The target is an HTH marR-type domain-containing protein from Pseudomonadota.

Target sequence: MTKPARELRKTDFEQLSEFRYQMRRFERFSERAAQSEGITPLQYLLLLHIKGYPERDWATVGELAERLQAQHHGVVALVTRCEALGLVRRRPSDADRRQVEVHLQAAGERVLARLAELHRAELKSLRGAFQVPQIDY

Starting minibinder sequence: SEFREEARSLSENAESMPPSEALERLIRLYDIFLEEDDAADSAEENEEDDSNAAIFSEIFFYVGDLFLQ

Predicted complex (target, then binder):
């Protein structure tokens, strides 16, 4: 149970404003980073989920749909576009030929590595920029 | 790693805690990332795993989205 709300001070609004601004700036950075590689943020996320899939270096379309919380058809379209860009390659699953495995190509690995490094560099440059608003009531 | 354990815990629990608590844990996760990244500059094997930055970034957007609603 929370206490009754206190009147917010100017400094409370300043803290909220700064936090929302820094979050939006980082989001915009991430969007621009993906754009610099010629891909959308969602395409970047697809590559990440393939690379980071537990215990393998590939994932099925169904598994990627679950990770992305997206419709299977939408993920098929996403994979098709990434394949057209040379970033991934589809192949039938050996374990279940009705399933489609998605594998990173060398170009996809390189794009992902460059984007990860851009995010790492930006996060290091932002050291100290994120502060949780301290709003008591 | 400490980063990966905390990242997983925060991802799984962010919606079930007060937004201010989720944000505090996000900042702690950021500090863990920076500490491990600083340590990795002196160790070869940690230079090969750049995915922590990507993982943090996605958790940041997720928790931030919850907060900004």

Nothing here is measured in an assay; all structures and effects on binding are computed predictions.

## Step 1: S57Y+F60L+G64F

Three edits fall in binder helix 3, where S57 touches target F26, F60 rests against target M23, F26 and F130, and G64 grazes M23. Modelled in complex with the target, the variant is seemingly a far weaker binder than the start, which remains the working design. No reliable pose emerges. Two enlarged side chains may crowd the interface while leucine underfills the space left by F60, but these effects cannot be separated.

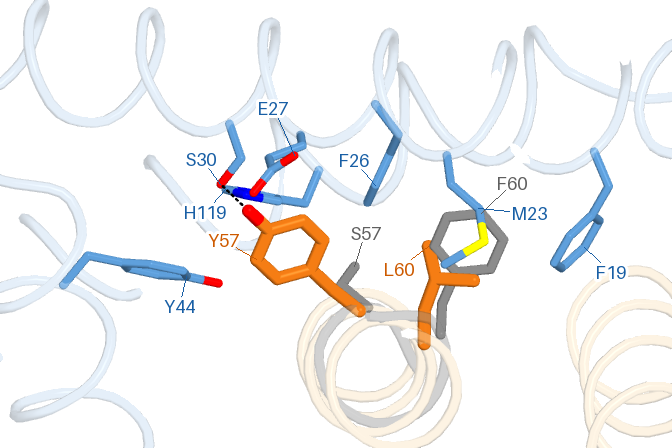
S57Y and F60L near target F19, M23, F26 and Y44, with old side chains gray, new ones orange and target residues blue. Dashes in these pictures mark polar contacts in a single prediction; a bond that most other predictions lack is treated as absent in the text.

## Step 2: Y30K

Y30, in binder helix 2, hydrogen-bonds to the target backbone at L123, L126 and R127 and lies against target L123 and F130. The Y30K variant's predicted binding falls far below that of the working design. Its placement is uncertain, but flexible, charged lysine probably cannot replace a ring that both fills a nonpolar site and positions a hydroxyl.

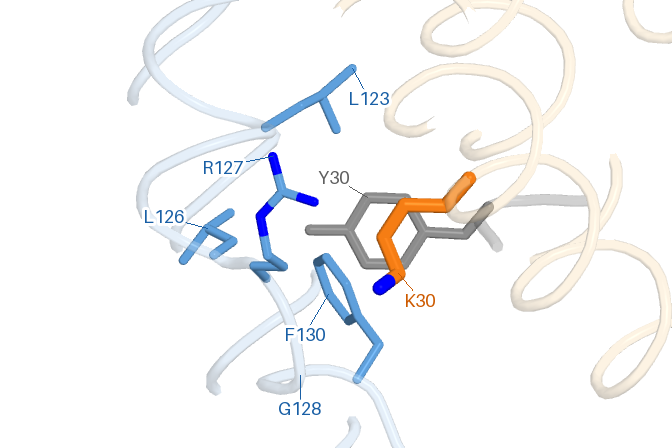
Y30K beside target L123, L126, R127 and F130.

## Step 3: D37H

Further along helix 2, binder D37 forms salt bridges with target R120 and K124. The D37H variant is predicted to lose much of its affinity. It has no dependable bound structure; histidine, mostly uncharged at neutral pH, is presumably a poor partner for these basic residues.

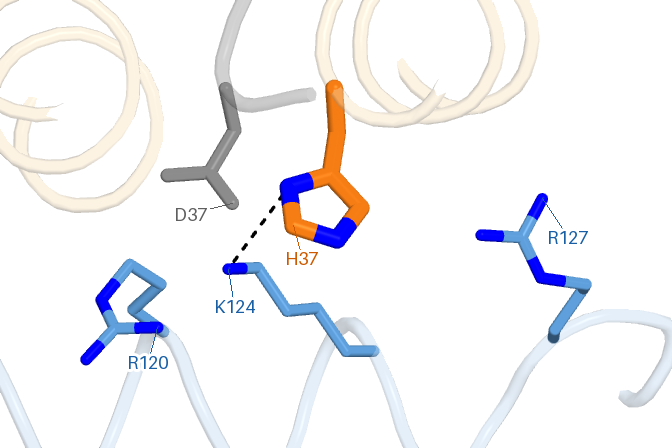
D37H with target R120, K124 and R127.

## Step 4: D37E

The same aspartate, paired with target R120 and K124, now lengthens by one methylene group. For the D37E variant, the computed strength of binding persists. Glutamate keeps both salt bridges and adds packing against K124. Together with step 3, this suggests that charge matters more here than length. The working design retains D37.

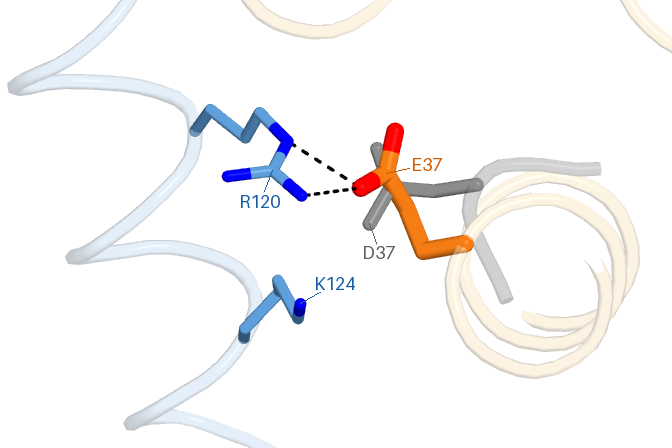
D37E with target R120 and K124.

## Step 5: D38Y

Binder D38, also in helix 2, makes a salt bridge with target R127. In the modelled complex, the D38Y variant appears to be a weaker binder. The tyrosine cannot be placed with confidence, but loss of the charge pair is a plausible cause.

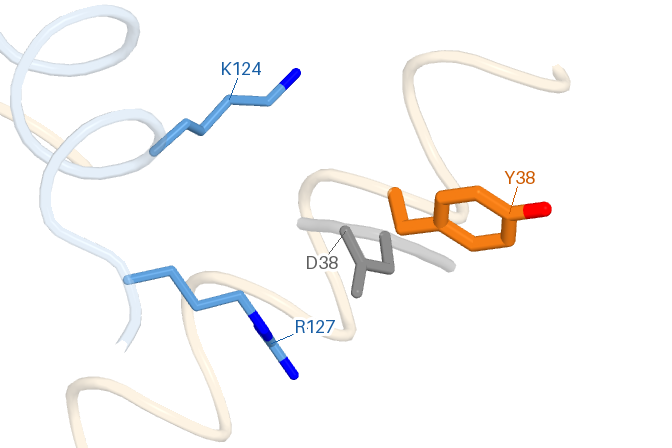
D38Y near target K124 and R127.

## Step 6: F33W+D41E+F60M

Binder F33, in helix 2, leans on target R120 and L123, and the binder's loop residue D41 pairs with target R120 and K124. Binder F60 meets target M23, F26 and F130. In predicted binding, the variant underperforms the working design. Each edit keeps its residue's broad chemical class, so shape may be at fault, but no trustworthy pose is available and no single edit can be blamed.

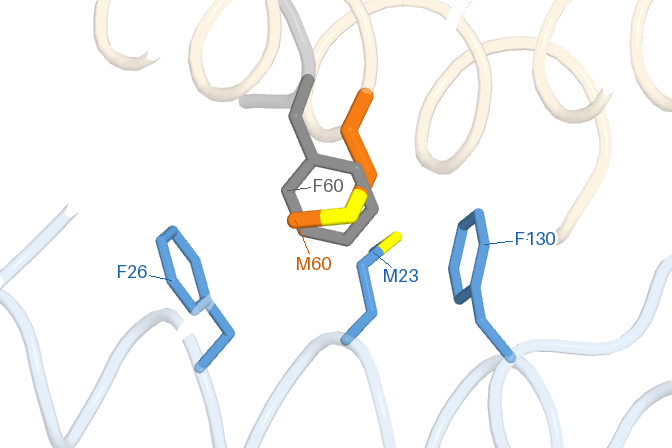
F60M among target M23, F26 and F130.

## Step 7: D50A

D50, in binder helix 3, sits close to another acid, target E117. The D50A variant is predicted to gain affinity. Alanine nestles against target A116 and R120, and binder D37 adds contact with target K124. The likely benefit is that a small nonpolar contact replaces charge repulsion. D50A enters the working design.

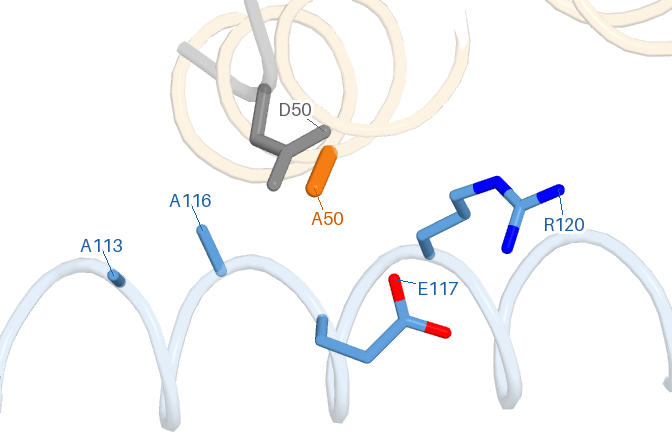
D50A beside target A113, A116, E117 and R120.

## Step 8: F61E

Binder F61, in helix 3, covers target F26, E27 and S30. For the F61E variant, the expected strength of binding shrinks sharply. The ring's packing disappears and the new carboxylate lies near target E27, so the edit probably pays for both lost burial and added repulsion.

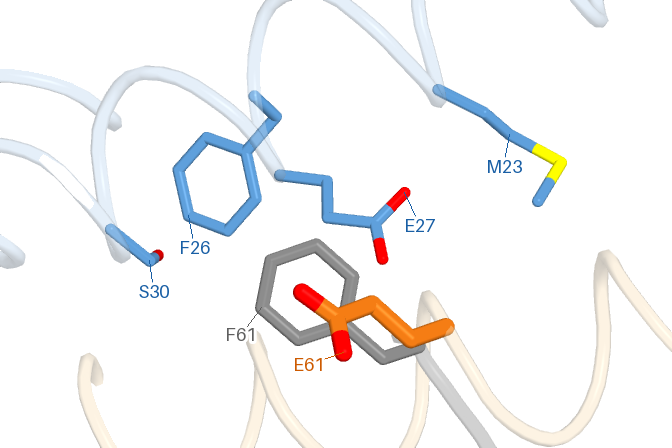
F61E with target M23, F26, E27 and S30.

## Step 9: R8F+A53M+F61N

R8, in binder helix 1, has no lasting contact with the target. In helix 3, A53 fits against target H119 and R120, and binder F61 against target F26, E27 and S30. Modelled with the target, the variant seems a much weaker binder. Its bound arrangement is unresolved. Losing the F61 ring may again be costly, and methionine may be too large for position 53, but neither edit is isolated.

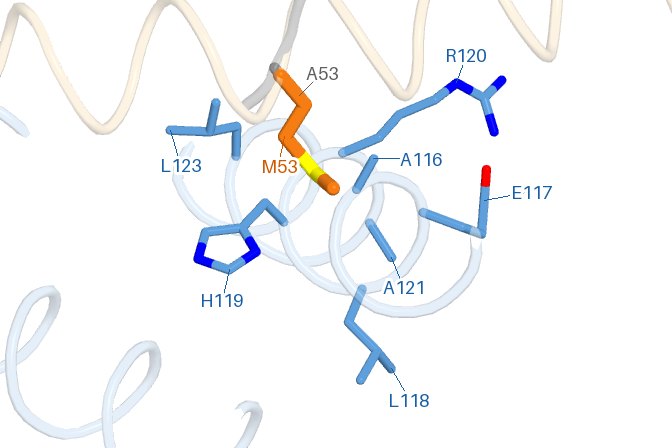
A53M near target H119, R120 and L123, with the variant laid onto the earlier design's pose.

## Step 10: A50E

Binder A50, which touches target A116 and R120, becomes glutamate. The variant's computed binding underperforms that of the working design. E50 contacts target A116 and E117, but returns a negative charge to the neighbourhood of E117. Both acids fare worse than alanine here, which supports repulsion as the explanation.

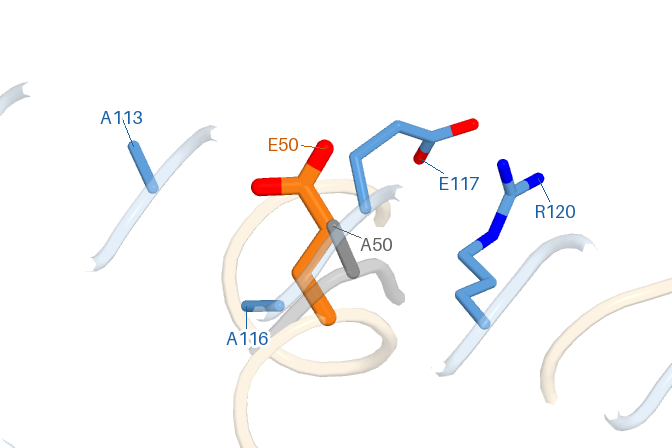
A50E beside target A113, A116, E117 and R120.

## Step 11: A50P

Proline now replaces the same alanine next to target A116 and R120. The A50P variant is expected to lose affinity. P50 keeps no consistent hold on the target, although binder Y30 picks up packing against target R127. Proline lacks a backbone amide hydrogen and may distort helix 3, so being uncharged is apparently not enough. A50 stays.

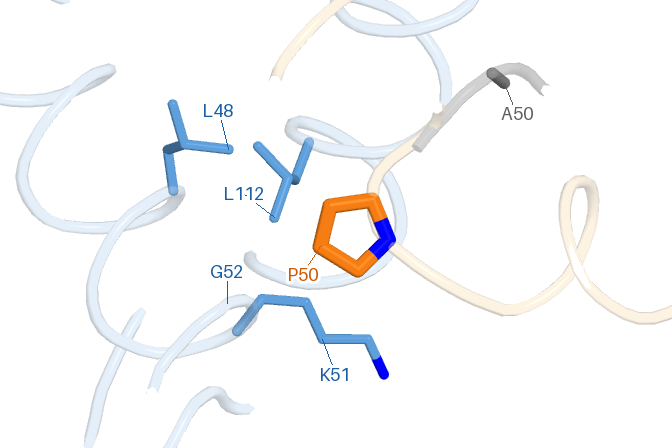
A50P with target L48, K51, G52 and L112, the old binder laid onto the new pose.

## Step 12: L68F

Near the end of binder helix 3, L68 contacts target F19 and R20. For the L68F variant, the predicted strength of binding grows. Phenylalanine keeps both partners and also reaches target L16 and M23, while binder F67 loses contact with target F19. The larger ring probably covers this mostly nonpolar patch more fully. L68F is carried forward.

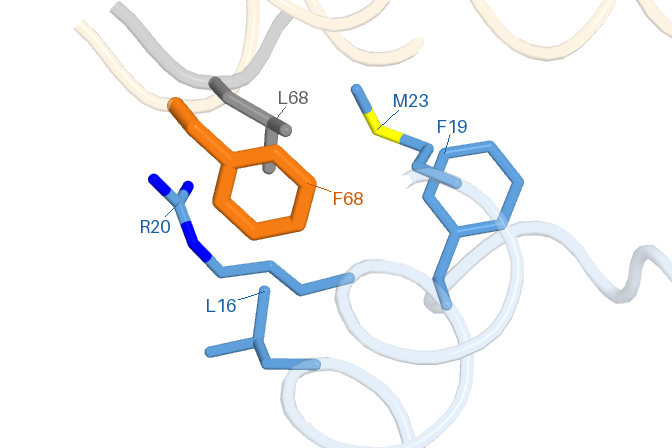
L68F among target L16, F19, R20 and M23.

## Step 13: I27Q+A54L+F67I

Binder I27, in helix 2, touches target V132. In helix 3, A54 touches target A116, and binder F67 lies against target L16, P133 and Y137. Modelled in complex, the variant is seemingly a stronger binder, and all three edits join the working design.

Q27 hydrogen-bonds to the backbone of target F130 and V132. Binder L54 reaches target Y44, L48, A116 and H119, whereas I67 only brushes target Y137. Elsewhere, binder P19, L23 and L26 gain contacts, while A50, E58 and F61 shed some. Satisfying the loop backbone and filling a pocket could outweigh the lost F67 packing, but the credit belongs to the set.

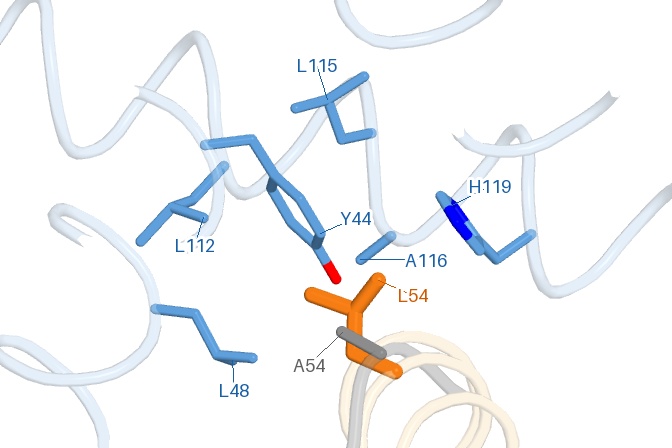
A54L among target Y44, L48, A116 and H119.

## Step 14: N46D

N46, in binder helix 3, lies against target R120 and hydrogen-bonds to it. The N46D variant's predicted binding parallels that of the working design, which keeps N46. A salt bridge replaces the hydrogen bond. It may add little because R120 already pairs with binder D37, and a charged group costs more to remove from water.

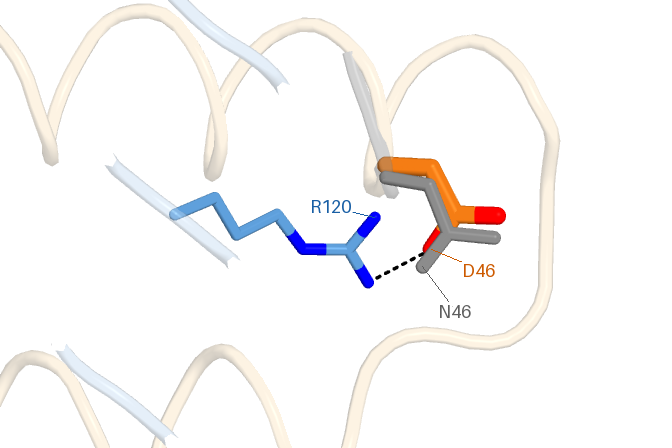
N46D with target R120.

## Step 15: L23H

Binder L23, in helix 2, sits among target F19, V132 and P133. The L23H variant is computed to lose a great deal of affinity. Histidine retains contact with V132 and P133 and hydrogen-bonds to the P133 backbone, but both it and binder L26 lose target F19. Binder Y30 and A50 also give up contacts. The new bond apparently cannot repay the lost hydrophobic packing.

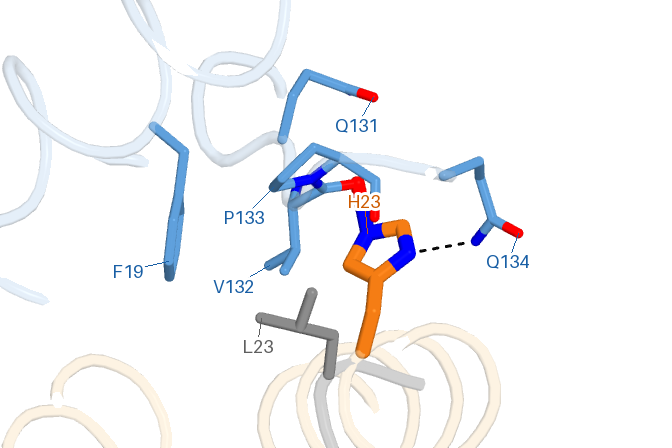
L23H near target F19, V132 and P133.

## Step 16: L23I+Q27N+L54E

Binder L23 contacts target F19, V132 and P133; binder Q27 bonds to the target backbone at F130 and V132; and binder L54 sits among target Y44, L48, A116 and H119. For this variant, the modelled strength of binding shrinks greatly.

I23 trades target P133 for Q134 and I135, and the shorter N27 bonds only to V132. E54 hydrogen-bonds to target Y44 and the A116 backbone, but brings a charge into a largely nonpolar pocket. Binder P19 and L26 also lose packing. Any of these changes may contribute.

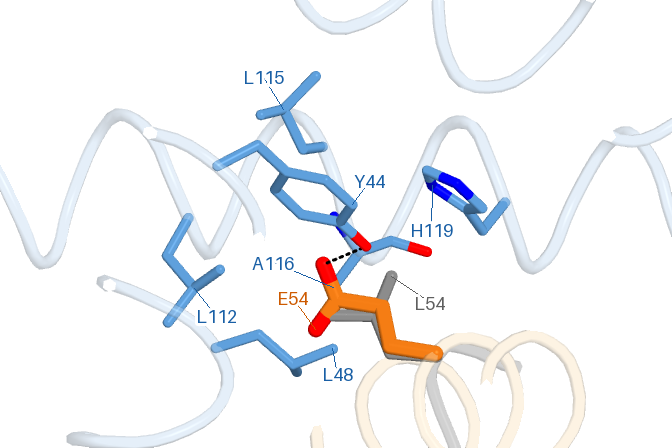
L54E among target Y44, L48, A116 and H119.

## Step 17: G64I

G64, in binder helix 3, makes only glancing contact with target M23. Modelled with the target, the G64I variant is seemingly a weaker binder. Isoleucine reaches target F19 and M23, but binder L26 loses its contacts with target F19, F130 and V132. The added bulk may wedge that part of helix 2 away from the target.

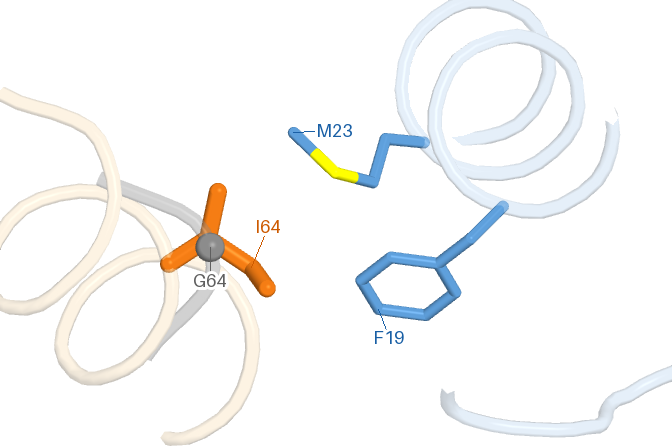
G64I beside target F19 and M23.

## Step 18: L26Y

Binder L26, in helix 2, is tucked against target F19, F130 and V132. In predicted binding, the L26Y variant underperforms the working design by a wide margin. Of those partners, tyrosine keeps only F130, which suggests that its long, rigid, polar-tipped side chain fits poorly where leucine sits.

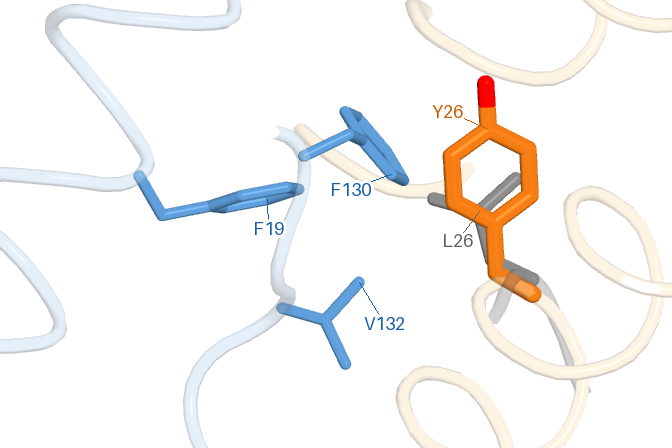
L26Y with target F19, F130 and V132.

## What the target wants from a binder

The best design overall carries I27Q+D50A+A54L+F67I+L68F. It is predicted to bind far better than the start, with a confidently modelled interface.

Final sequence: SEFREEARSLSENAESMPPSEALERLQRLYDIFLEEDDAADSAEENEEDASNALIFSEIFFYVGDLIFQ

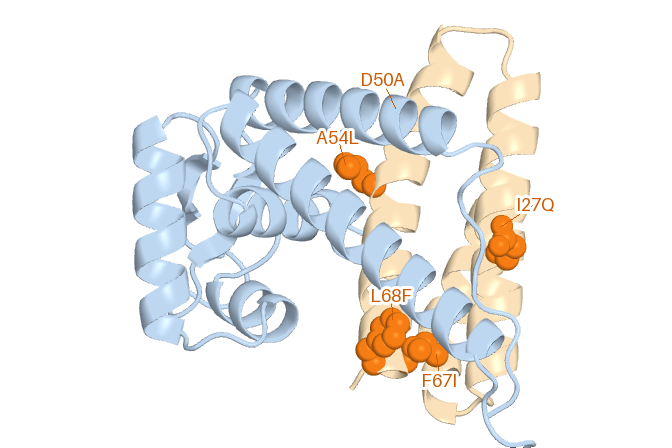
The whole final complex, with the target pale blue, the binder pale orange and side chains that differ from the start as orange spheres.

The predictions favor a hydrophobic face spanning binder helices 2 and 3. Leucines at 23 and 26 meet target F19 and the loop around V132, while phenylalanines at 60, 61 and 68 cover the target's helical surface from L16 to E27. Binder Y30 combines aromatic packing with hydrogen bonds to the target backbone. Glutamine at binder position 27, bonding to the loop, and leucine at 54, beside target Y44 and L48, also appear suitable, though the evidence comes only from combined edits.

Around this face, the predictions favor matching the local charge. Acids at binder positions 37 and 38 complement target R120, K124 and R127, and either aspartate or glutamate serves at 37. Binder position 46 accepts asparagine or aspartate, while position 50, beside target E117, does best with alanine among the residues tried.

They disfavor acids at binder positions 50 and 61, proline at 50, lysine at 30, histidine at 23, and added bulk at 26 or 64. A new hydrogen bond or contact is not expected to help if it costs the packing around target F19, F130 and V132.